Changing a nanobody against a Variovorax DUF2383 protein

The starting design is a 118-residue nanobody (VHH) with no well-defined position on its target, a DUF2383 domain-containing protein from an unclassified Variovorax. All structures and binding effects here, however plausible, are computed rather than measured.

Target (possibly one domain of the protein): MNNSQNQELHAVLKRFDPDTLVETVRELGEDWAKANSSASSLEETRKTLLAKLTREYMNNGLRSGAAGERAKSVSVSSAEQSALADERYEQHLDLMVQAREYSDITRVRYDMGKMRLELMRSQMATVRQEMSFSRFAT

Starting nanobody: EVQLVESGGGLVQPGGSLRLSCTASGMDTYPLIMGWYRQAPGNQRELAATIKLLGKTNYADSVKGRFTISRDKNTVYLQMNSLKPEDTAVYYCHLLAYSPGRGTLDYWGQGTQVTVSS

The predicted pose of the binder on its target:
């Protein structure tokens, strides 16, 4: 009875390797934290980049002509349309999408690691309860 | 501070192979894009290959089928096969990363010489 229960406990420990599993799940959590930080920062700064590019296009209109100050003939709406089409803005959007997609994948990996930790805890608790009942059944 | 450590360059005969590696350190996030650019004497620096976090690759036409880029988080590798004298250049590791508060930043390695000669 005690030998059979010890073998069951050793099988659970061998199946999960608790020290390695805990370290793996910690690493997965850190990976997600880094990925999410990058994605959030890109998302939070998108409008700031658009504003900077719009101002750049308005300033270029100001500098451009012998007719002088063209900035008053360049509407904010026209400058914003140019900024939306700018390669720098397109690159930011592409990086934003990639960063969010990677963050979502790393979250799934972390969630699956946590589920594996919970399975290990559940199987160990079952073995401990069986050991307790075996003692009283005698 | 961000540091790029490149290795794997050298002298090789035509048809030979080399593997370059580059590891980024000192970063709180993984680089969004990593890759290799090259510069032959008297020429402008040009793209050789890039790889995104999810593994999507982009190759210059001149190296397609001969070079293979791969990545493990903050380390990038370039396997260069069937090397030609035209591949002789300084190869620079490049990464594009996002830093909160500082925006998108480019980082360049110091360069490693690859020489292909008979």
């Amino acid at each position: 009875m005690n030998n059979s229960q010890n073998q069951e406990l050793h099988a659970v420990l061998k199946r999960f390797d608790p020290d390695t599993l805990v370290e793996t799940v910690r690493e997965l959590g850190e990976d997600w934290a880094k990925a999410n930080s990058s994605a959030s920062s890109l998302e939070e700064t998108r409008k700031t980049l658009l504003a900077k590019l719009t101002r750049e296009y308005m300033n270029n209109g100001l500098r451009s002509g012998a007719a002088g100050e063209r900035a008053k003939s360049v509407s904010v709406s026209s400058a914003e349309q140019s900024a939306l089409a700018d390669e720098r803005y397109e690159q930011h959007l592409d990086l934003m999408v990639q960063a969010r997609e990677y963050s979502d994948i790393t979250r799934v990996r972390y969630d699956m690691g946590k589920m594996r930790l919970e399975l290990m805890r559940s199987q160990m608790a079952t073995v401990r309860q069986e050991m307790s009942f075996s003692r009283f059944a005698t | 501070e961000v540091q790029l450590v490149e290795s794997g360059g050298g002298l090789v005969q035509p048809g030979g192979s080399l593997r370059l590696s580059c590891t980024a350190s000192g970063m709180d996030t993984y680089p969004l894009i990593m890759g290799w650019y090259r510069q032959a004497p008297g020429n402008q620096r040009e793209l050789a290959a890039t790889i995104k976090l999810l593994g999507k690759t982009n190759y210059a036409d001149s190296v397609k089928g001969r070079f293979t880029i791969s990545r493990d988080k903050n380390t990038v590798y370039l396997q260069m096969n069937s090397l030609k004298p035209e591949d002789t250049a300084v190869y620079y590791c490049h990464l594009l990363a996002y830093s909160p508060g500082r925006g998108t930043l480019d980082y360049w390695g110091q360069g490693t010489q690859v020489t292909v000669s008979s």

Numbering runs sequentially along each chain and follows no antibody scheme. Each round changes the best binder so far, called the reference.

1. D28→E lengthens an acidic side chain in CDR1, and L54→F puts an aromatic ring in CDR2. With the starting pose uncertain, neither old residue has assignable contacts. The predicted effect on binding is neutral. The variant cannot be placed reliably either, so there is no interface to interpret, and the start remains the reference.

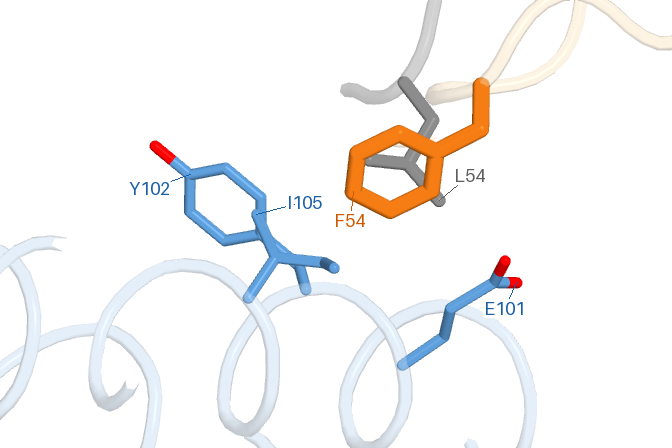
L54→F with target E101, Y102 and I105; in close-ups the old side chain is gray, the new one orange and target residues blue. In every panel, a dashed line is a polar contact in that particular model; some don't hold up in repeat predictions, and the text doesn't count them.

2. L53→A trims a CDR2 leucine, whose contacts are likewise unknown, to a methyl group. The variant is predicted to bind far better and becomes the reference. The nanobody now takes a defined pose, with A53 against target Y102. Leucine may have been too bulky to let the loop settle beside that ring.

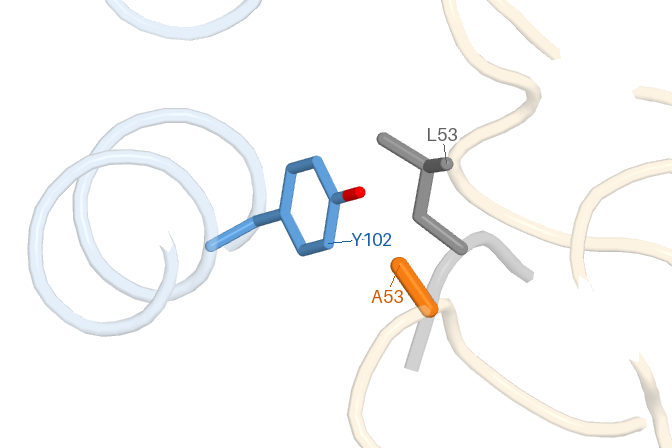
L53→A with target Y102.

3. K52→S and L54→Y alter both neighbors of that alanine. K52 rests on target Q98, and L54 on target E101, Y102 and I105. With both changes in place, the modelled binder falls far short of the reference. Its pose becomes uncertain. Lost lysine packing or crowding by tyrosine could be responsible, but the two cannot be separated, and both changes are dropped.

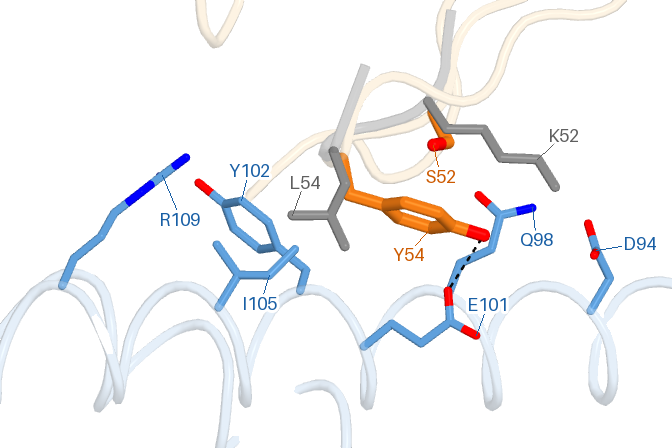
L54→Y and K52→S with target D94, Q98, E101, Y102, I105 and R109.

4. T29→V and Y30→F remove two CDR1 hydroxyls, alongside P100→S in CDR3. T29 hydrogen-bonds to target S38, Y30 lies against target Y102, and P100 meets target S37, S38 and S41. Predicted affinity decreases, so the reference stands. F30 keeps the Y102 contact, but V29 has no lasting partner and S100 only grazes target S41 and T45. These losses may outweigh gains elsewhere, including a salt bridge from binder K73 to target D31.

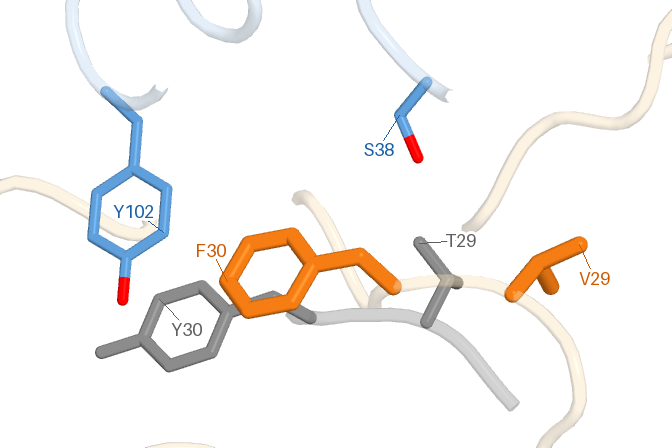
Y30→F and T29→V with target S38 and Y102.

5. K52→L and A53→L put leucines at the CDR2 positions touching target Q98 and Y102, respectively. Computed affinity is greatly diminished versus the reference, and neither is kept. The binder again lacks a settled pose. This fits the idea that leucine is too large at position 53, although K52→L may contribute.

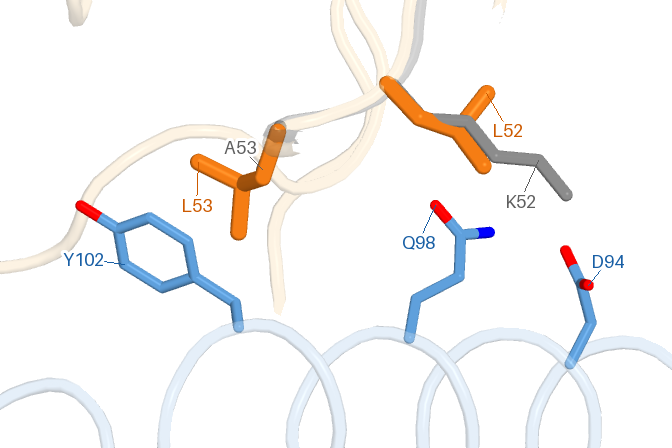
K52→L and A53→L, laid onto the earlier design's pose, with target D94, Q98 and Y102.

6. Y30→M, K52→N and P100→Y change one residue in each CDR. Y30 contacts target Y102, K52 target Q98, and P100 the target serines S37, S38 and S41. The set is predicted to benefit binding and becomes the reference. M30 fits against target A35, S38 and Y102, with a backbone hydrogen bond to S38. N52 hydrogen-bonds to target Q98, and Y100 reaches target E44 and T45. Flexible methionine and a short amide may suit these surfaces well enough to offset losing binder T29's hydrogen bond, but no single change can take the credit.

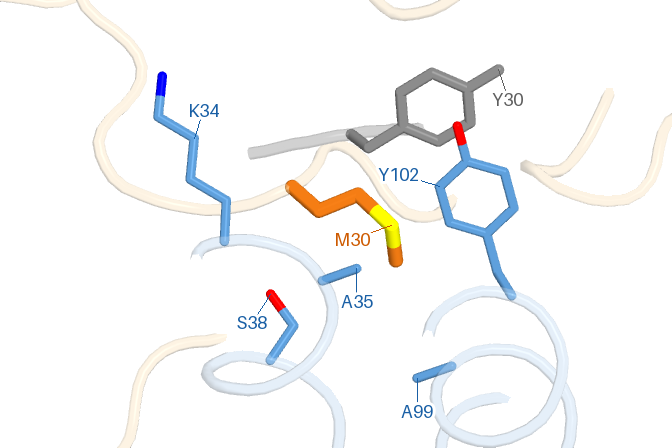
Y30→M with target K34, A35, S38, A99 and Y102.

7. L32→T and I33→V shrink two CDR1 residues that both lean on target L95. The predicted effect is strongly unfavorable, and the pair is discarded. T32 makes a backbone hydrogen bond to target Q98, while V33 sits against target D94. Neither now covers L95, so lost hydrophobic packing is a plausible cause.

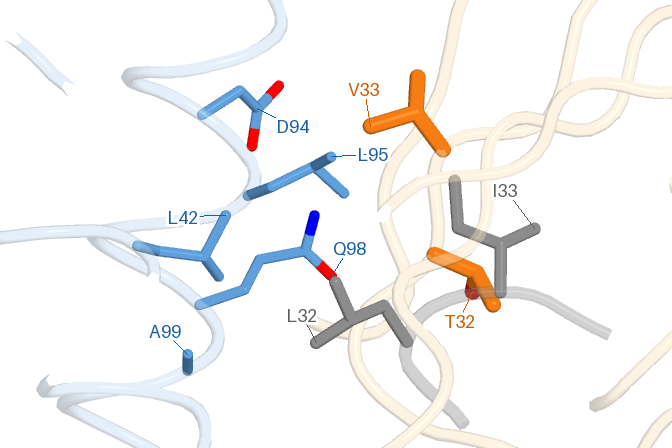
L32→T and I33→V with target L42, D94, L95, Q98 and A99.

8. M30→D puts a short, charged side chain where CDR1 meets target A35, S38 and Y102. The variant is expected to bind far worse, so methionine stays. No reliable pose remains. Aspartate probably cannot fill the same space, and burying its carboxylate would mean stripping away tightly held water.

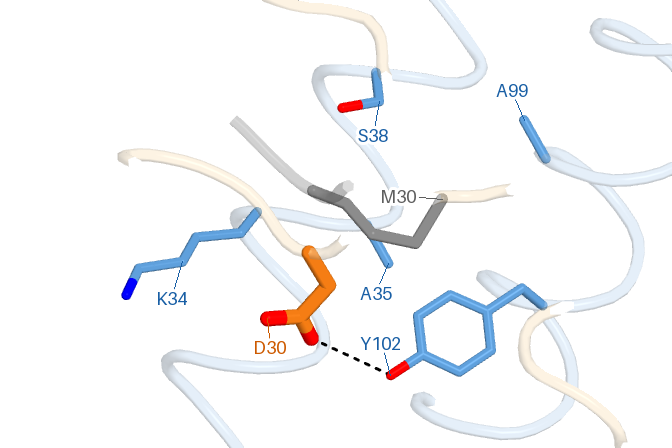
M30→D with target K34, A35, S38, A99 and Y102.

9. Y98→Q replaces a CDR3 tyrosine that spans target S41, L42, T45 and H92 and hydrogen-bonds to T45. With glutamine in place, the binder is predicted to underperform the reference by a wide margin. Binder Q98 touches target S38, S41 and L42 and hydrogen-bonds to S41, but T45 and H92 are let go, and binder Y100 loses target E44 and T45. The broad ring seems to support the loop in a way an amide cannot, and it stays.

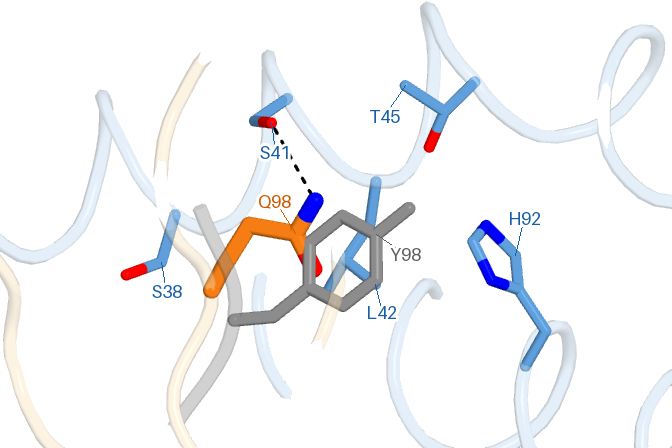
Binder Y98→Q with target S38, S41, L42, T45 and H92.

10. Y98→P removes the same ring, and S99→H enlarges a neighbor that only brushes target S41. The pair is predicted to be detrimental and is not kept. P98 contacts only target S38, while H99 remains marginal. Lost aromatic packing is again a likely factor, and proline may also constrain the loop.

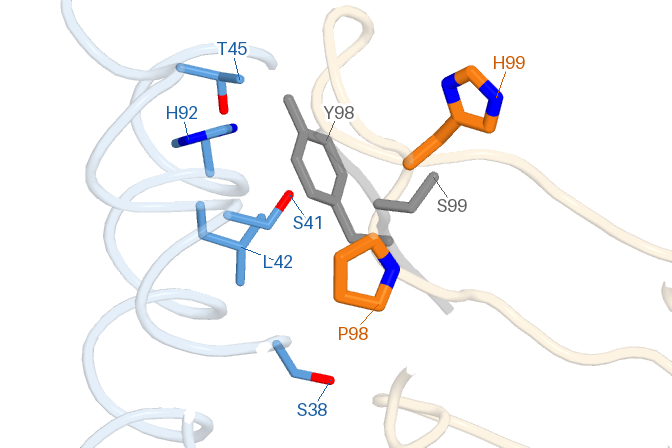
Y98→P and S99→H with target S38, S41, L42, T45 and H92.

11. L54→N swaps the CDR2 leucine lying across target Q98, E101 and Y102 for a similarly sized amide. Predicted affinity is diminished versus the reference, so leucine stays. N54 still touches E101 and Y102 and adds hydrogen bonding to the target backbone at Q98 and Y102. Those bonds may not repay the cost of dehydrating the amide and giving up nonpolar contact.

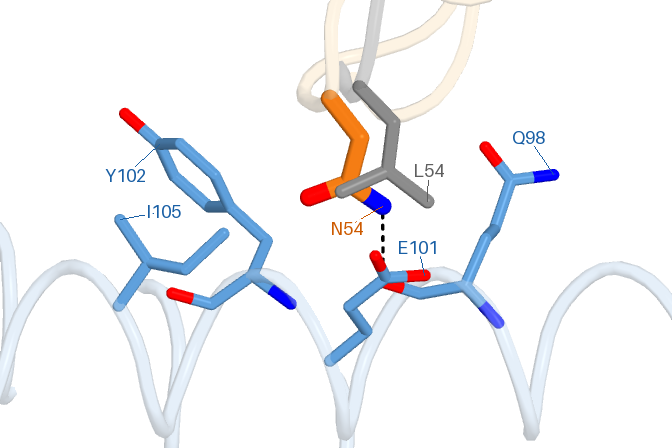
L54→N with target Q98, E101, Y102 and I105.

12. P31→I and L32→N change adjacent CDR1 residues. P31 has no persistent contact, while L32 rests on target L95. The pair is predicted to be beneficial and becomes the reference. The pose shifts: I31 covers target L95, Q98 and A99, and N32 makes a backbone hydrogen bond to Q98. Binder I33 gains target Q91 and D94, and framework Y37 hydrogen-bonds to target E87, while some contacts go, including binder A53 against target Y102. Plausibly I31 takes over L32's hydrophobic role, though the changes are not tested separately.

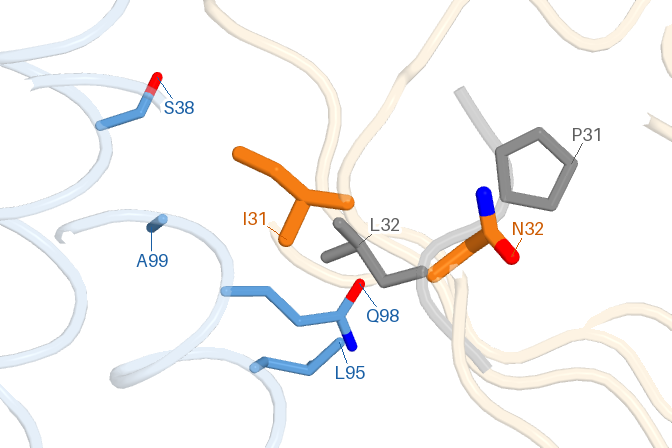
L32→N and P31→I, with the old binder laid onto the new pose, beside target S38, L95, Q98 and A99.

13. T104→I makes a CDR3 residue that skims target L42 and L95 more hydrophobic. The computed effect on binding is neutral, and threonine stays. I104 only grazes L42, so it probably buries too little surface to matter.

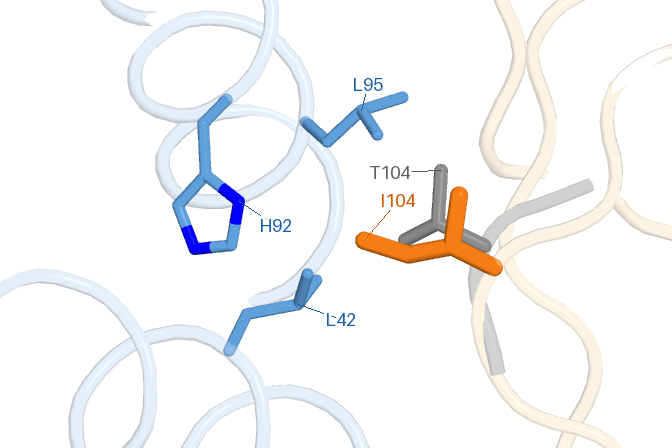
T104→I with target L42, H92 and L95.

14. A97→V enlarges a CDR3 residue with no consistent target contact. The variant is predicted to bind about as well, leaving the reference unchanged. Valine finds no partner either, which suggests this side chain lies outside the interface.

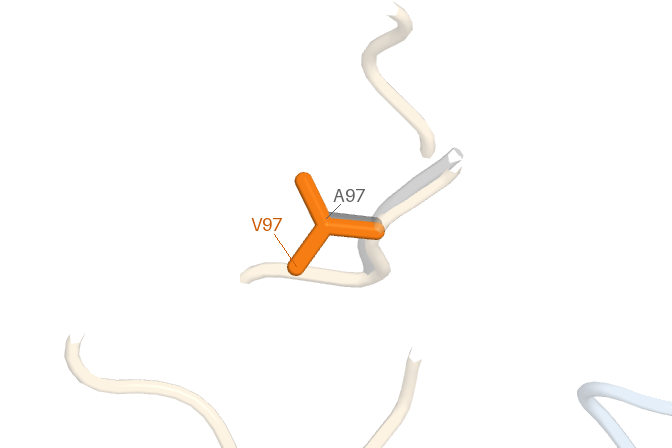
A97→V, with no target residue close enough to draw.

15. N32→A removes the amide from the CDR1 residue that makes a backbone hydrogen bond to target Q98. With alanine in place, the modelled binder appears to match the reference, which keeps N32. The bond survives, presumably because it does not need the asparagine side chain.

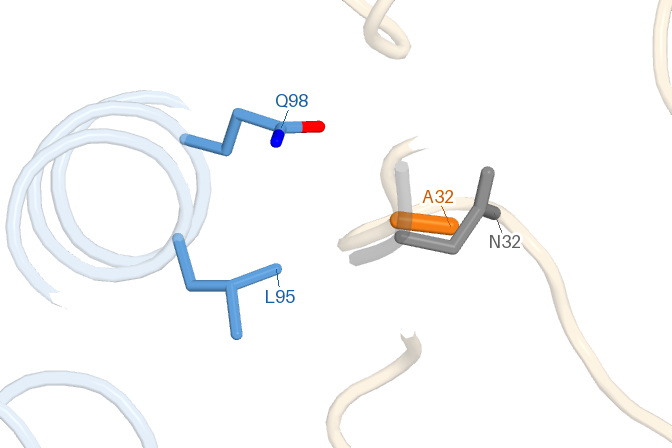
N32→A with target L95 and Q98.

16. I33→R adds a charge in CDR1, and Y98→H puts a smaller ring in CDR3. I33 sits against target Q91, D94 and L95, while Y98 contacts target S38 and L42 and hydrogen-bonds to S41. Predicted affinity decreases, and neither change is kept. R33 trades its packing for salt bridges to target E90 and D94, H98 lacks the S41 bond, and binder N52 loses its hold on D94. The salt bridges apparently do not cover these losses, though either change could be responsible.

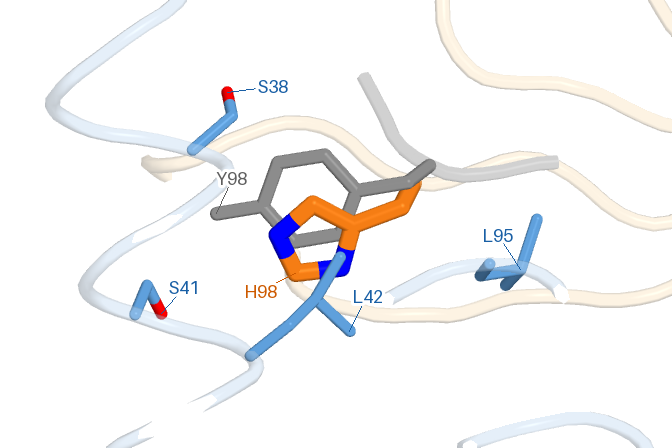
Y98→H with target S38, S41, L42 and L95.

The best design overall comes from round 12 and carries Y30→M, P31→I, L32→N, K52→N, L53→A and P100→Y. It has a confidently modelled interface and is predicted to bind far better than the start.

Final nanobody: EVQLVESGGGLVQPGGSLRLSCTASGMDTMINIMGWYRQAPGNQRELAATINALGKTNYADSVKGRFTISRDKNTVYLQMNSLKPEDTAVYYCHLLAYSYGRGTLDYWGQGTQVTVSS

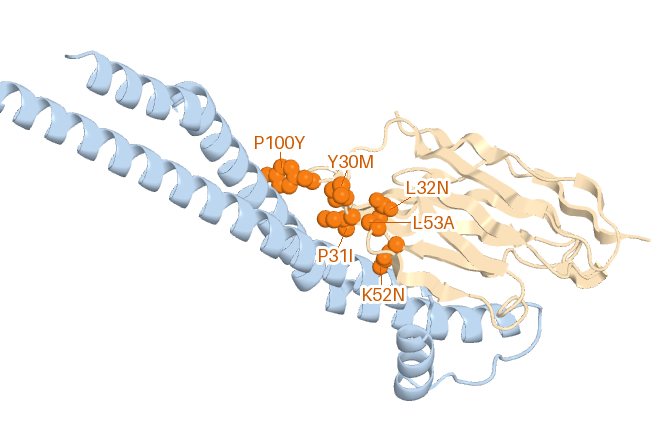
The whole final complex, with the target pale blue, the binder pale orange and side chains that differ from the start as orange spheres.

On this helical face, the predictions favor nonpolar CDR1 side chains: M30 against target Y102, and I31 and I33 around target L95, joined by L96 from CDR3. Binder position 32 contributes a backbone hydrogen bond to target Q98 and, with I31 present, accepts asparagine or alanine.

In CDR2, they favor a small residue at 53, the only gain traced to a single change, and leucine at 54 against target Q98 and E101. The amide of binder N52 hydrogen-bonds to target D94 in the final pose. In CDR3, tyrosine is preferred at 98, covering target S38 and L42 and bonding to S41, while Y100 rests on target K34 and S37. Framework Y37 and L47 extend the interface to target E87.

The predictions argue against leucine's bulk at binder position 53, aspartate at 30, asparagine at 54 and giving up the tyrosine at 98. Less directly, they discourage shrinking or charging I33. Extra hydrophobic bulk at 97 or 104 brings no predicted gain, and new hydrogen bonds or salt bridges tend to be a poor trade when they cost existing nonpolar packing.